Scientist: A lone tryptophan stands out at this site, alongside a glutamate-rich loop. The target is a Streptomyces protein containing a proteinase inhibitor I42 chagasin domain, and the binder is an antibody Fv, numbered sequentially along each chain.

Target: MGGSVGEVRVSARDSLVRVRAGDDVVVELPENPSTGYRWEITGIEGLDVTGDDHTPAPPGPAGAELVGAGGTRVLRLRAEKAGEGRLELAYRRPWEAEGENEGEYALRVTVV

Starting design: VH: QVQLVQSGAEVKKPGSSVKVSCKASGGFFLNLPISWVRQAPGQGLEWMGGILPLFDRTNYAQKFQGRVTITADESTSTAYMELSSLRSEDTAVYYCARVGGGIGGGRGLAVWGQGTMVTVSS VL: QSVLTQPPSVSGAPGQRVTISCTGGNSNIGSLRAVHWYQQLPGAAPKLLIYGKTNRASGVPDRFSGSQSGTSASLAITGLQADDEADYYCQSLDSSGKLRFFGGGTQLTVL

Predicted structure:
Amino acid sequence: MGGSVGEVRVSARDSLVRVRAGDDVVVELPENPSTGYRWEITGIEGLDVTGDDHTPAPPGPAGAELVGAGGTRVLRLRAEKAGEGRLELAYRRPWEAEGENEGEYALRVTVV
Amino acid sequence: QVQLVQSGAEVKKPGSSVKVSCKASGGFFLNLPISWVRQAPGQGLEWMGGILPLFDRTNYAQKFQGRVTITADESTSTAYMELSSLRSEDTAVYYCARVGGGIGGGRGLAVWGQGTMVTVSS
Amino acid sequence: QSVLTQPPSVSGAPGQRVTISCTGGNSNIGSLRAVHWYQQLPGAAPKLLIYGKTNRASGVPDRFSGSQSGTSASLAITGLQADDEADYYCQSLDSSGKLRFFGGGTQLTVL
């Protein structure tokens, strides 16, 4: 019986989320690819990545697209089993050494 | 307006333990690392260790391994540093400090508590 | 063991430029991880000035600047003011990226 299951969205303000087994967790974080910085997964447990997208910033005033404007990284995760899920991200340039991060994000997912 | 507010000064005898608290307010707690840094009178800054509260993940400087325990309490947004087997050399101001997260500062310690004086004397 | 070496003291006259060096030890192969700089005024907690080699923290005037190359980092202060008289610390991470180490500190005197 495969129906659509719940979707829980989280942002930089969220560190904890509670979901049911089979739900999607959608992580939305600011990201400006023009700078070379990207959110990279540095740790993941109890969650499966099912989508990985970048949504550009909305157009500026009068509809003009802003050069160099940031956007939103959208990671979709599936929580298949009851228990605890964990996600860790680093905001860095992929070619730079670990420890050159400009940001970090961590999320704990309680799956019931 | 992120703030770190620490517990008050303490006077301790050699051989005892001290536990200093650091309460975070006005911002995130669980997903930002908190460090403990001490400064003996007239001396420099010395990093002791840190915790990522969300996962209860700790790292300790080798000098303090075995004597320091850093913990966090999710329900009160408070980190703790406990130093055991105190000696006169442990007399210092103890700071908690945190990365800035959304307020900038990268991996620098952008937010500092006011410090807690711990005096160890007979 | 990571060691960050700073001069114990530096001095300069009002309006002048000074630099404070921060040199990494041999525990890291080839280079020093990104250095952060802190100012500590008398009786106060430290304050972040520079992070990630060159970035100024919020509210820090542009007369403070950082640079880093190889195993060495430098904090430059131009237009010295009496209120710049303080202790300055560099700080970096060890090779694992998990442990932090401060330099010994530099006392700046404005004469």
């Amino acid at each position: 019986m495969g129906g659509s299951v719940g979707e829980v969205r989280v942002s930089a303000r969220d560190s904890l989320v509670r979901v049911r087994a089979g739900d999607d967790v959608v992580v939305e974080l600011p990201e400006n690819p023009s700078t070379g910085y990207r959110w990279e997964i540095t740790g993941i447990e109890g969650l499966d990545v099912t989508g990985d997208d970048h949504t550009p910033a909305p157009p500026g005033p009068a509809g003009a697209e802003l050069v160099g404007a940031g956007g939103t990284r959208v990671l979709r995760l599936r929580a298949e089993k009851a228990g605890e899920g964990r996600l860790e991200l680093a905001y860095r340039r992929p070619w730079e050494a670990e420890g050159e991060n400009e940001g970090e994000y961590a999320l704990r997912v309680t799956v019931v | 307006q992120v703030q770190l507010v620490q517990s008050g000064a303490e006077v301790k005898k050699p051989g005892s333990s001290v536990k200093v608290s650091c309460k975070a307010s006005g911002g995130f707690f669980l997903n930002l690392p908190i460090s403990w840094v001490r400064q003996a009178p007239g001396q420099g800054l010395e990093w002791m260790g840190g915790i990522l509260p969300l996962f209860d993940r700790t790292n300790y400087a080798q000098k303090f391994q075995g004597r320091v325990t850093i913990t966090a309490d999710e329900s009160t947004s408070t980190a703790y540093m406990e130093l055991s087997s105190l000696r006169s050399e442990d007399t210092a101001v103890y700071y908690c400090a945190r990365v800035g997260g959304g307020i900038g500062g990268g991996r620098g310690l952008a937010v500092w508590g006011q410090g807690t004086m711990v005096t160890v004397s007979s | 063991q990571s060691v960050l070496t700073q001069p114990p003291s530096v001095s300069g006259a009002p309006g002048q430029r000074v630099t404070i060096s921060c040199t990494g030890g041999n525990s890291n192969i080839g280079s020093l991880r990104a250095v952060h700089w802190y100012q500590q005024l008398p009786g106060a907690a430290p304050k972040l000035l520079i992070y990630g080699k060159t970035n100024r923290a919020s509210g820090v005037p542009d007369r403070f600047s950082g640079s880093q190359s190889g195993t060495s980092a430098s904090l430059a202060i131009t237009g010295l003011q009496a209120d710049d008289e303080a202790d300055y610390y560099c700080q970096s991470l060890d090779s694992s990226g998990k442990l932090r180490f401060f330099g010994g500190g530099t006392q700046l005197t404005v004469l």

Colleague: That tryptophan is the target's Trp39, in a strand. All structures here are modeled, so every effect on binding is a prediction.

Scientist: What does heavy Leu54Arg do in CDR-H2?

Colleague: It is predicted to bind far worse. Leu54 lies against the target's Ala106, Leu107 and Arg108, with a backbone hydrogen bond to Arg108. The candidate has no reliable pose, plausibly because it puts a positive charge on a largely nonpolar patch beside another arginine.

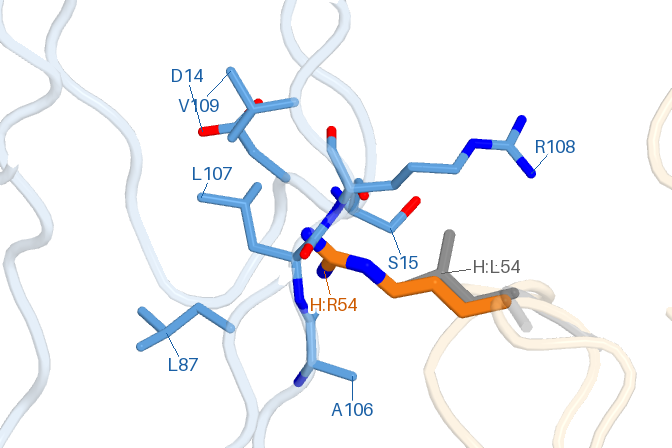
Heavy Leu54Arg is overlaid on the earlier pose near target Ala106, Leu107 and Arg108, with the old side chain gray, the new orange and the target blue. Dashes in these pictures mark polar contacts in a single prediction; the description keeps to bonds found in a majority of the models.

Scientist: What about heavy Phe28Tyr, Pro33Gly and Phe55Asp with light Asn55Tyr?

Colleague: Predicted binding is much weaker, and placement is uncertain. In the baseline, heavy Phe28 in CDR-H1 rests on target Arg13, while Phe55 in CDR-H2 covers Arg86, Glu88 and Ala106. The other two only graze the target. Aspartate may be repelled by Glu88, but no mutation is isolated.

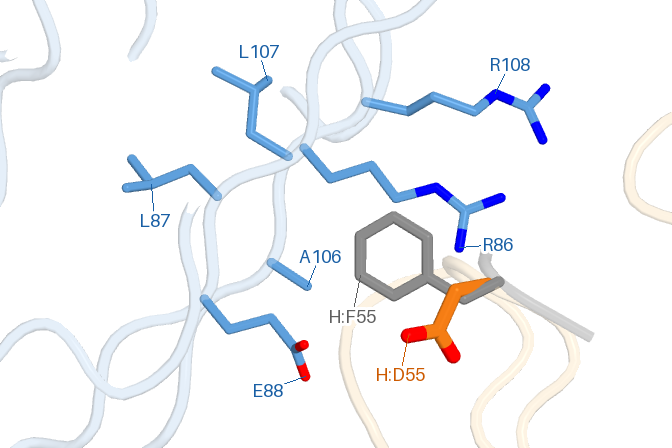
Heavy Phe55Asp is overlaid on the earlier pose near target Arg86, Glu88 and Ala106.

Scientist: And heavy Phe28Leu, Leu30Tyr, Arg57Asn and Arg107Leu?

Colleague: This ranks far worse, without a dependable pose. Arg57 in CDR-H2 and Arg107 in CDR-H3 normally form salt bridges with target Glu88 and Glu104. Neutral replacements cannot, which may contribute.

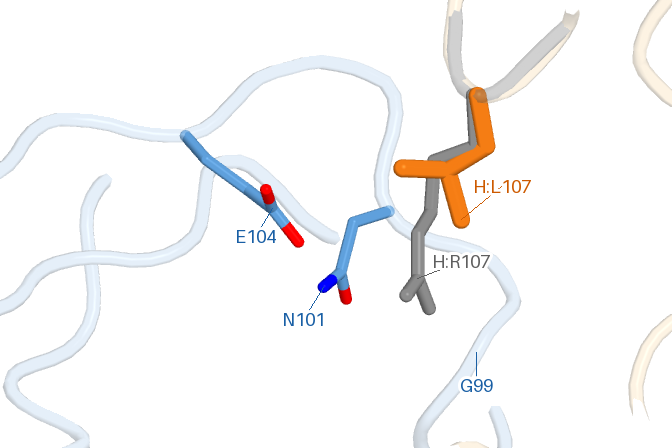
Heavy Arg107Leu is overlaid on the earlier pose near target Asn101 and Glu104.

Scientist: Suppose we combine heavy Phe28Glu, Leu30Gln, Leu54Trp and Arg107His?

Colleague: That is computed to be highly unfavorable, with no settled pose. Two nonpolar contacts turn polar, position 54 grows bulky, and histidine is a poor substitute in a salt bridge. Any could matter.

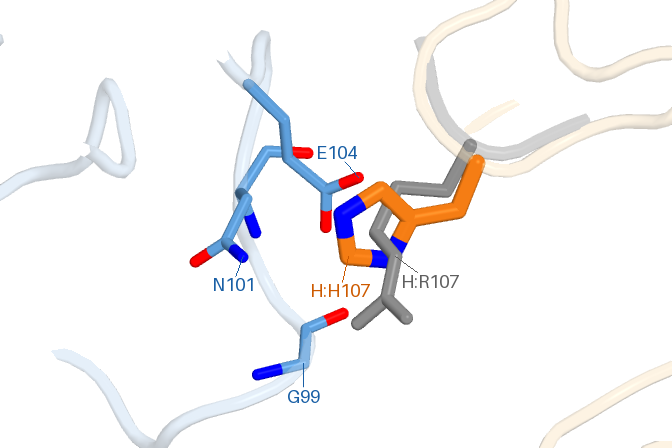
Heavy Arg107His is overlaid on the earlier pose near target Asn101 and Glu104.

Scientist: How does heavy Leu30Arg fare alone?

Colleague: It is predicted to diminish binding. This CDR-H1 leucine meets target Leu16, and a charged side chain probably suits that greasy neighbor less. The new contacts cannot be trusted.

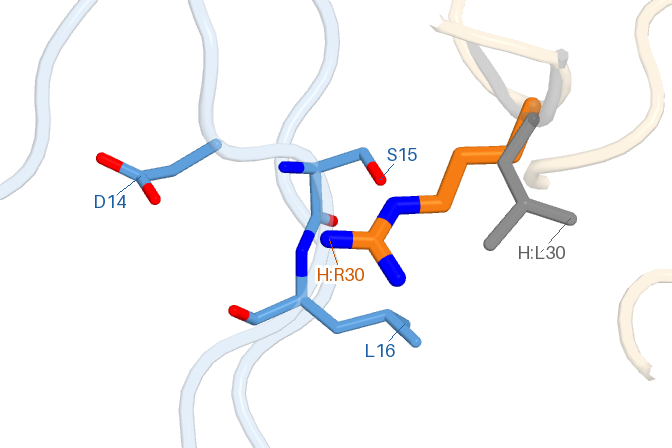
Heavy Leu30Arg is overlaid on the earlier pose near target Ser15 and Leu16.

Scientist: And next door, heavy Asn31His?

Colleague: It ranks about the same, so the baseline stays. Asn31 touches target Ser15 and Ala106. In a different pose, His31 meets Ala12, Trp39 and Tyr105 and hydrogen-bonds to Glu104, backbone to backbone. New contacts need not bring an advantage.

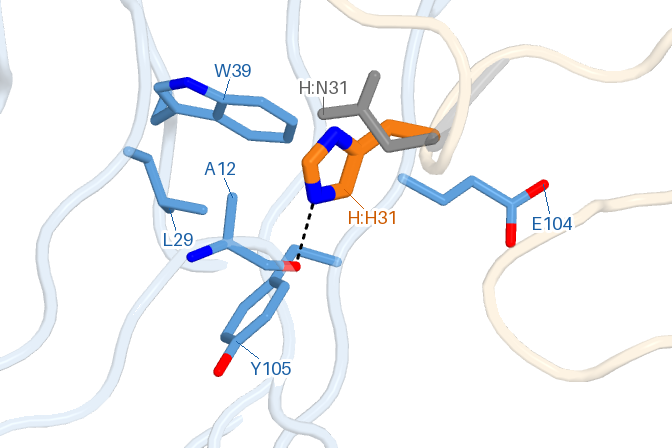
Heavy Asn31His appears near target Ala12, Trp39 and Tyr105, with the old binder overlaid on the new pose.

Scientist: What of heavy Asn31Asp, Leu54Met and Arg107Ser with light Arg33Tyr?

Colleague: The candidate is predicted to bind much worse and has no clear placement. Serine cannot keep the Glu104 salt bridge, and the CDR-L1 arginine that hydrogen-bonds to target Glu98's backbone is gone. Their separate effects are unknown.

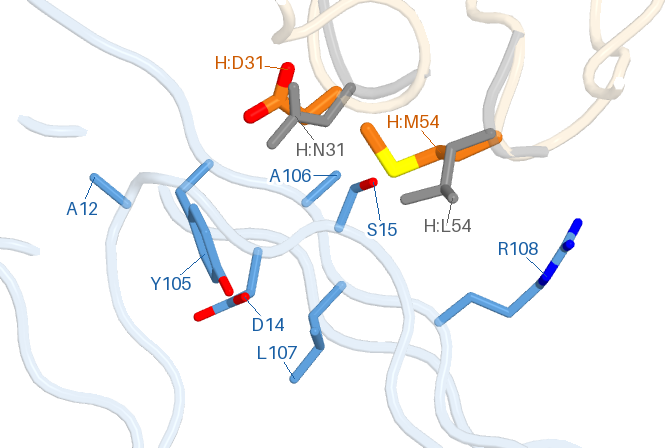
Heavy Leu54Met and Asn31Asp are overlaid on the earlier pose near target Ser15, Ala106 and Arg108.

Scientist: Take heavy Leu30Gln with Phe55Thr.

Colleague: Predicted binding is far weaker, and the pose is unresolved. The pair likely gives up nonpolar packing against both target Leu16 and the Arg86, Glu88 and Ala106 patch.

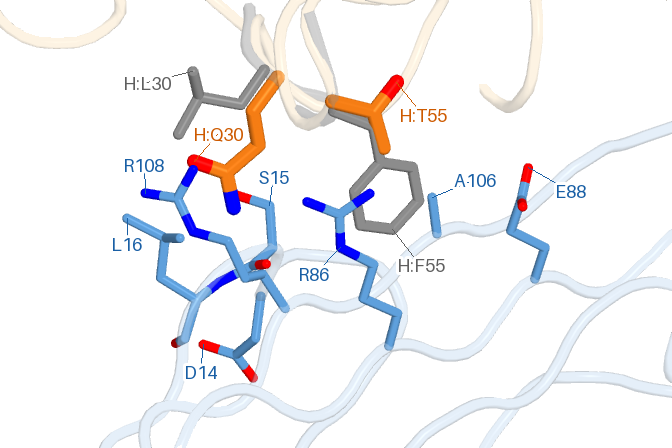
Heavy Phe55Thr and Leu30Gln are overlaid on the earlier pose near target Leu16, Arg86 and Glu88.

Scientist: How about heavy Phe55Arg with light Arg33Trp, Tyr51Arg and Leu93Phe?

Colleague: It ranks worse, lacking a credible pose. Light Tyr51 in the framework and Leu93 in CDR-L3 only brush the target. Swapping heavy Phe55's ring for a positive charge near target Arg86 is one possible cause.

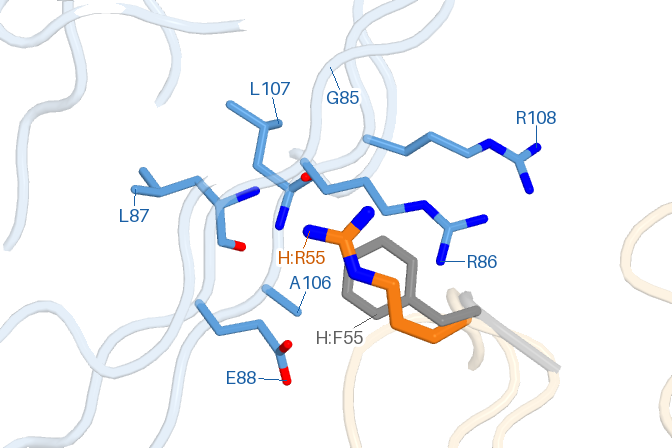
Heavy Phe55Arg is overlaid on the earlier pose near target Arg86 and Glu88.

Scientist: And heavy Phe28Trp with Leu30Gln?

Colleague: Together they are predicted to diminish binding sharply, leaving placement uncertain. A larger ring may fit target Arg13 poorly, or glutamine may suit Leu16 less than leucine does.

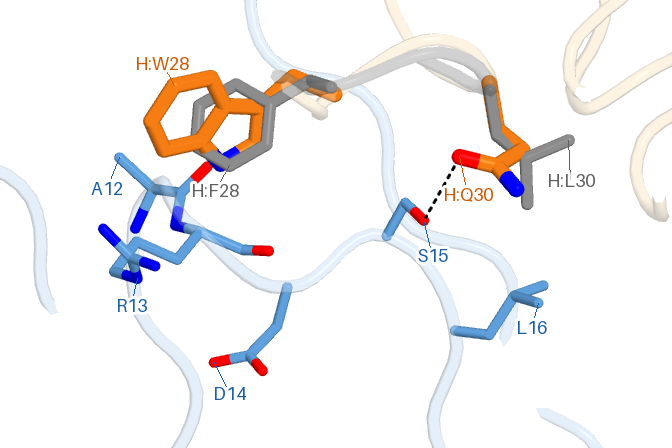
Heavy Phe28Trp and Leu30Gln are shown near target Arg13 and Leu16.

Scientist: What does heavy Leu54Ile do?

Colleague: It is predicted to boost binding and becomes the baseline. Isoleucine keeps leucine's contacts, including the backbone hydrogen bond, and adds target Ser15. Branching closer to the backbone seems to fit this patch better at the same size.

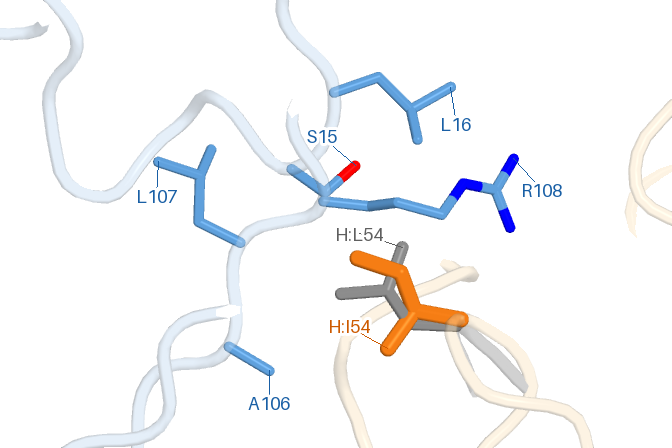
Heavy Leu54Ile is shown near target Ser15, Ala106, Leu107 and Arg108.

Scientist: What about heavy Gly104Ile with light Leu93Ser?

Colleague: Predicted binding is much stronger, and both carry forward. Gly104 in CDR-H3 has no lasting contact, whereas isoleucine nestles against target Trp39 and Tyr91, plausibly burying their rings. Light Ser93 just skims Glu100. The pose also shifts: heavy Leu30 reaches Ser15, Asn31 trades packing there for a hydrogen bond, Phe55 gains Arg108, and Arg107 leaves Asn101. This candidate cannot divide the credit.

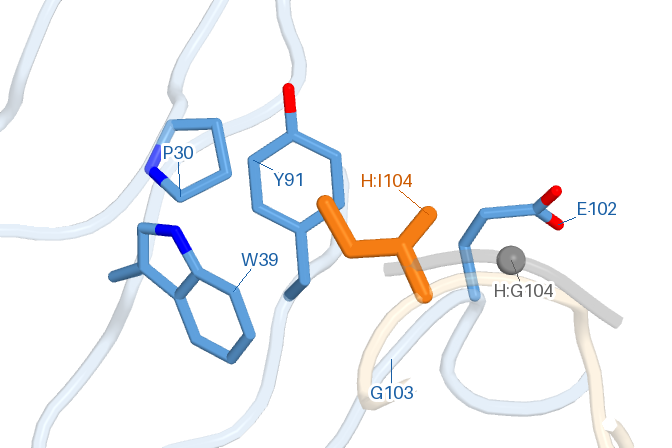
Heavy Gly104Ile is shown near target Trp39 and Tyr91.

Scientist: And heavy Leu52Arg, Ile54Gln and Phe55Trp with light Tyr51Asn?

Colleague: That is computed to be strongly unfavorable, with no trustworthy pose. Heavy Leu52 hardly reaches target Glu88, and light Tyr51 now makes no regular contact. Disturbing the close packing of Ile54 and Phe55 around target Ala106 seems the likelier cause.

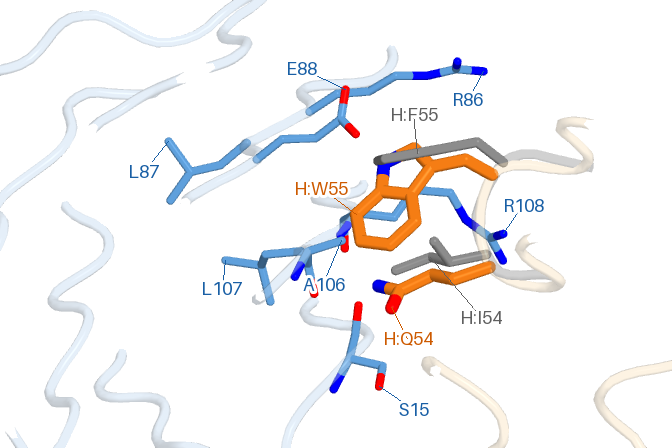
Heavy Phe55Trp and Ile54Gln are overlaid on the earlier pose near target Glu88, Ala106 and Arg108.

Scientist: How do heavy Phe55Leu and Arg107Lys compare?

Colleague: The pair is predicted to bind worse. Leu55 loses target Arg108, while Lys107 keeps the Glu104 salt bridge but loses Glu100, as does light Ala34. Heavy Ile104 does gain Pro30. The original side chains may simply cover more surface.

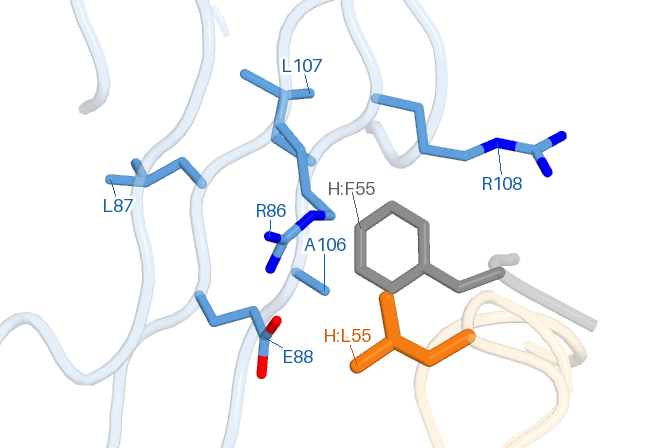
Heavy Phe55Leu is shown near target Arg86, Glu88 and Arg108.

Scientist: What happens with heavy Ile104Asn?

Colleague: It ranks far worse. Asparagine has no stable hold on target Trp39 or Tyr91. Neighboring heavy Ile103 also loses Ala12, Tyr105 and its backbone hydrogen bond with Glu104, although light Ala34 gains a hydrogen bond to Glu100. This suggests that a hydrophobic residue at heavy 104 anchors the loop.

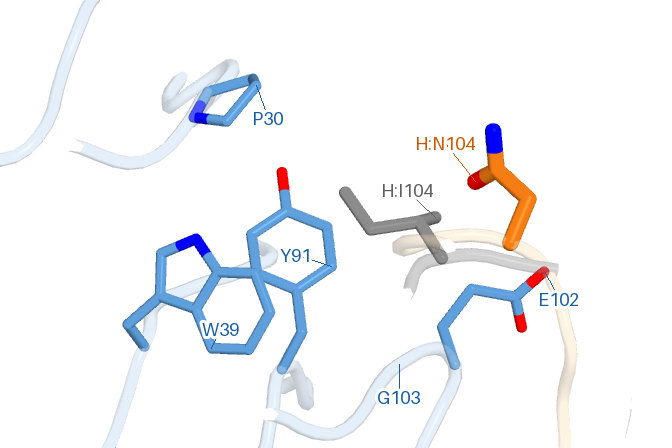
Heavy Ile104Asn is shown near target Trp39 and Tyr91.

Scientist: And heavy Leu32Phe, Val99Lys and Leu109Phe with light Arg33Asn?

Colleague: They are computed to be favorable, and all are kept. The heavy positions, in CDR-H1 and CDR-H3, have no consistent target contact before or after. Light 33 moves from grazing Gly99 and Glu100 to resting on Glu98. Heavy Arg107 gains a salt bridge with Glu102, light Ser95 a backbone hydrogen bond with Gly99, and light Arg100 contact with Glu100. Heavy Gly106 loses its bond to Glu102, and light Ala34 leaves Glu100. The loops may settle differently, but the contacts single out no mutation.

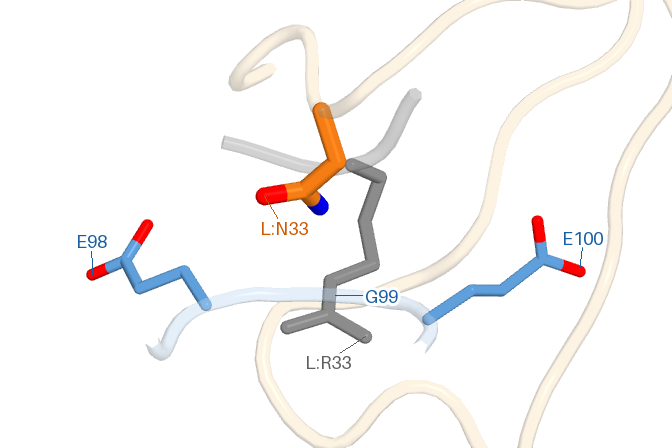
Light Arg33Asn is shown near target Glu98, Gly99 and Glu100.

Scientist: Which design comes out best overall?

Colleague: This one, which ranks far better than the start and has a confidently modeled interface. It carries heavy Leu32Phe, Leu54Ile, Val99Lys, Gly104Ile and Leu109Phe, plus light Arg33Asn and Leu93Ser.

Final design: VH: QVQLVQSGAEVKKPGSSVKVSCKASGGFFLNFPISWVRQAPGQGLEWMGGILPIFDRTNYAQKFQGRVTITADESTSTAYMELSSLRSEDTAVYYCARKGGGIIGGRGFAVWGQGTMVTVSS VL: QSVLTQPPSVSGAPGQRVTISCTGGNSNIGSLNAVHWYQQLPGAAPKLLIYGKTNRASGVPDRFSGSQSGTSASLAITGLQADDEADYYCQSSDSSGKLRFFGGGTQLTVL

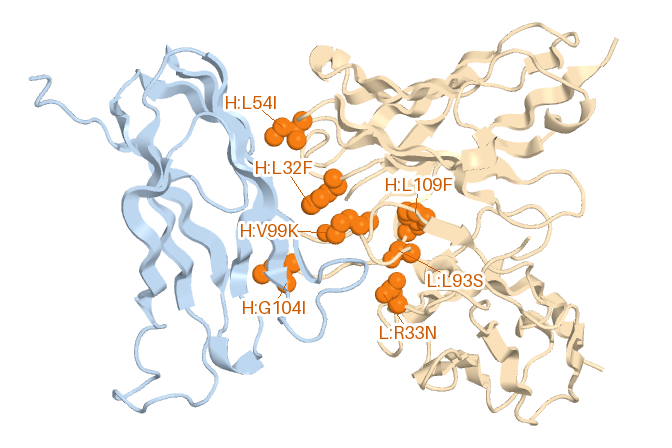
The whole final complex shows the target in pale blue, the binder in pale orange and side chains differing from the start as orange spheres.

Scientist: So what does this target want from a binder?

Colleague: The predictions favor hydrophobic side chains on its strands: heavy Ile104 on Trp39 and Tyr91, Ile103 on Trp39 and Tyr105, Ile54 along Ala106 to Arg108, and Leu30 on Leu16. The best design also keeps phenylalanines at heavy 28 and 55, against Arg13 and Arg86. Complementary charges accompany this packing: heavy Arg57 with Glu88, heavy Glu74 with Arg108, heavy Arg107 with Glu102, and light Arg100 with Glu100.

The clearest things to avoid are arginine at heavy 30 or 54 and asparagine at heavy 104. Replacing heavy Phe28, Phe55 or Arg107 also looks unfavorable, though that evidence comes only from combined mutations.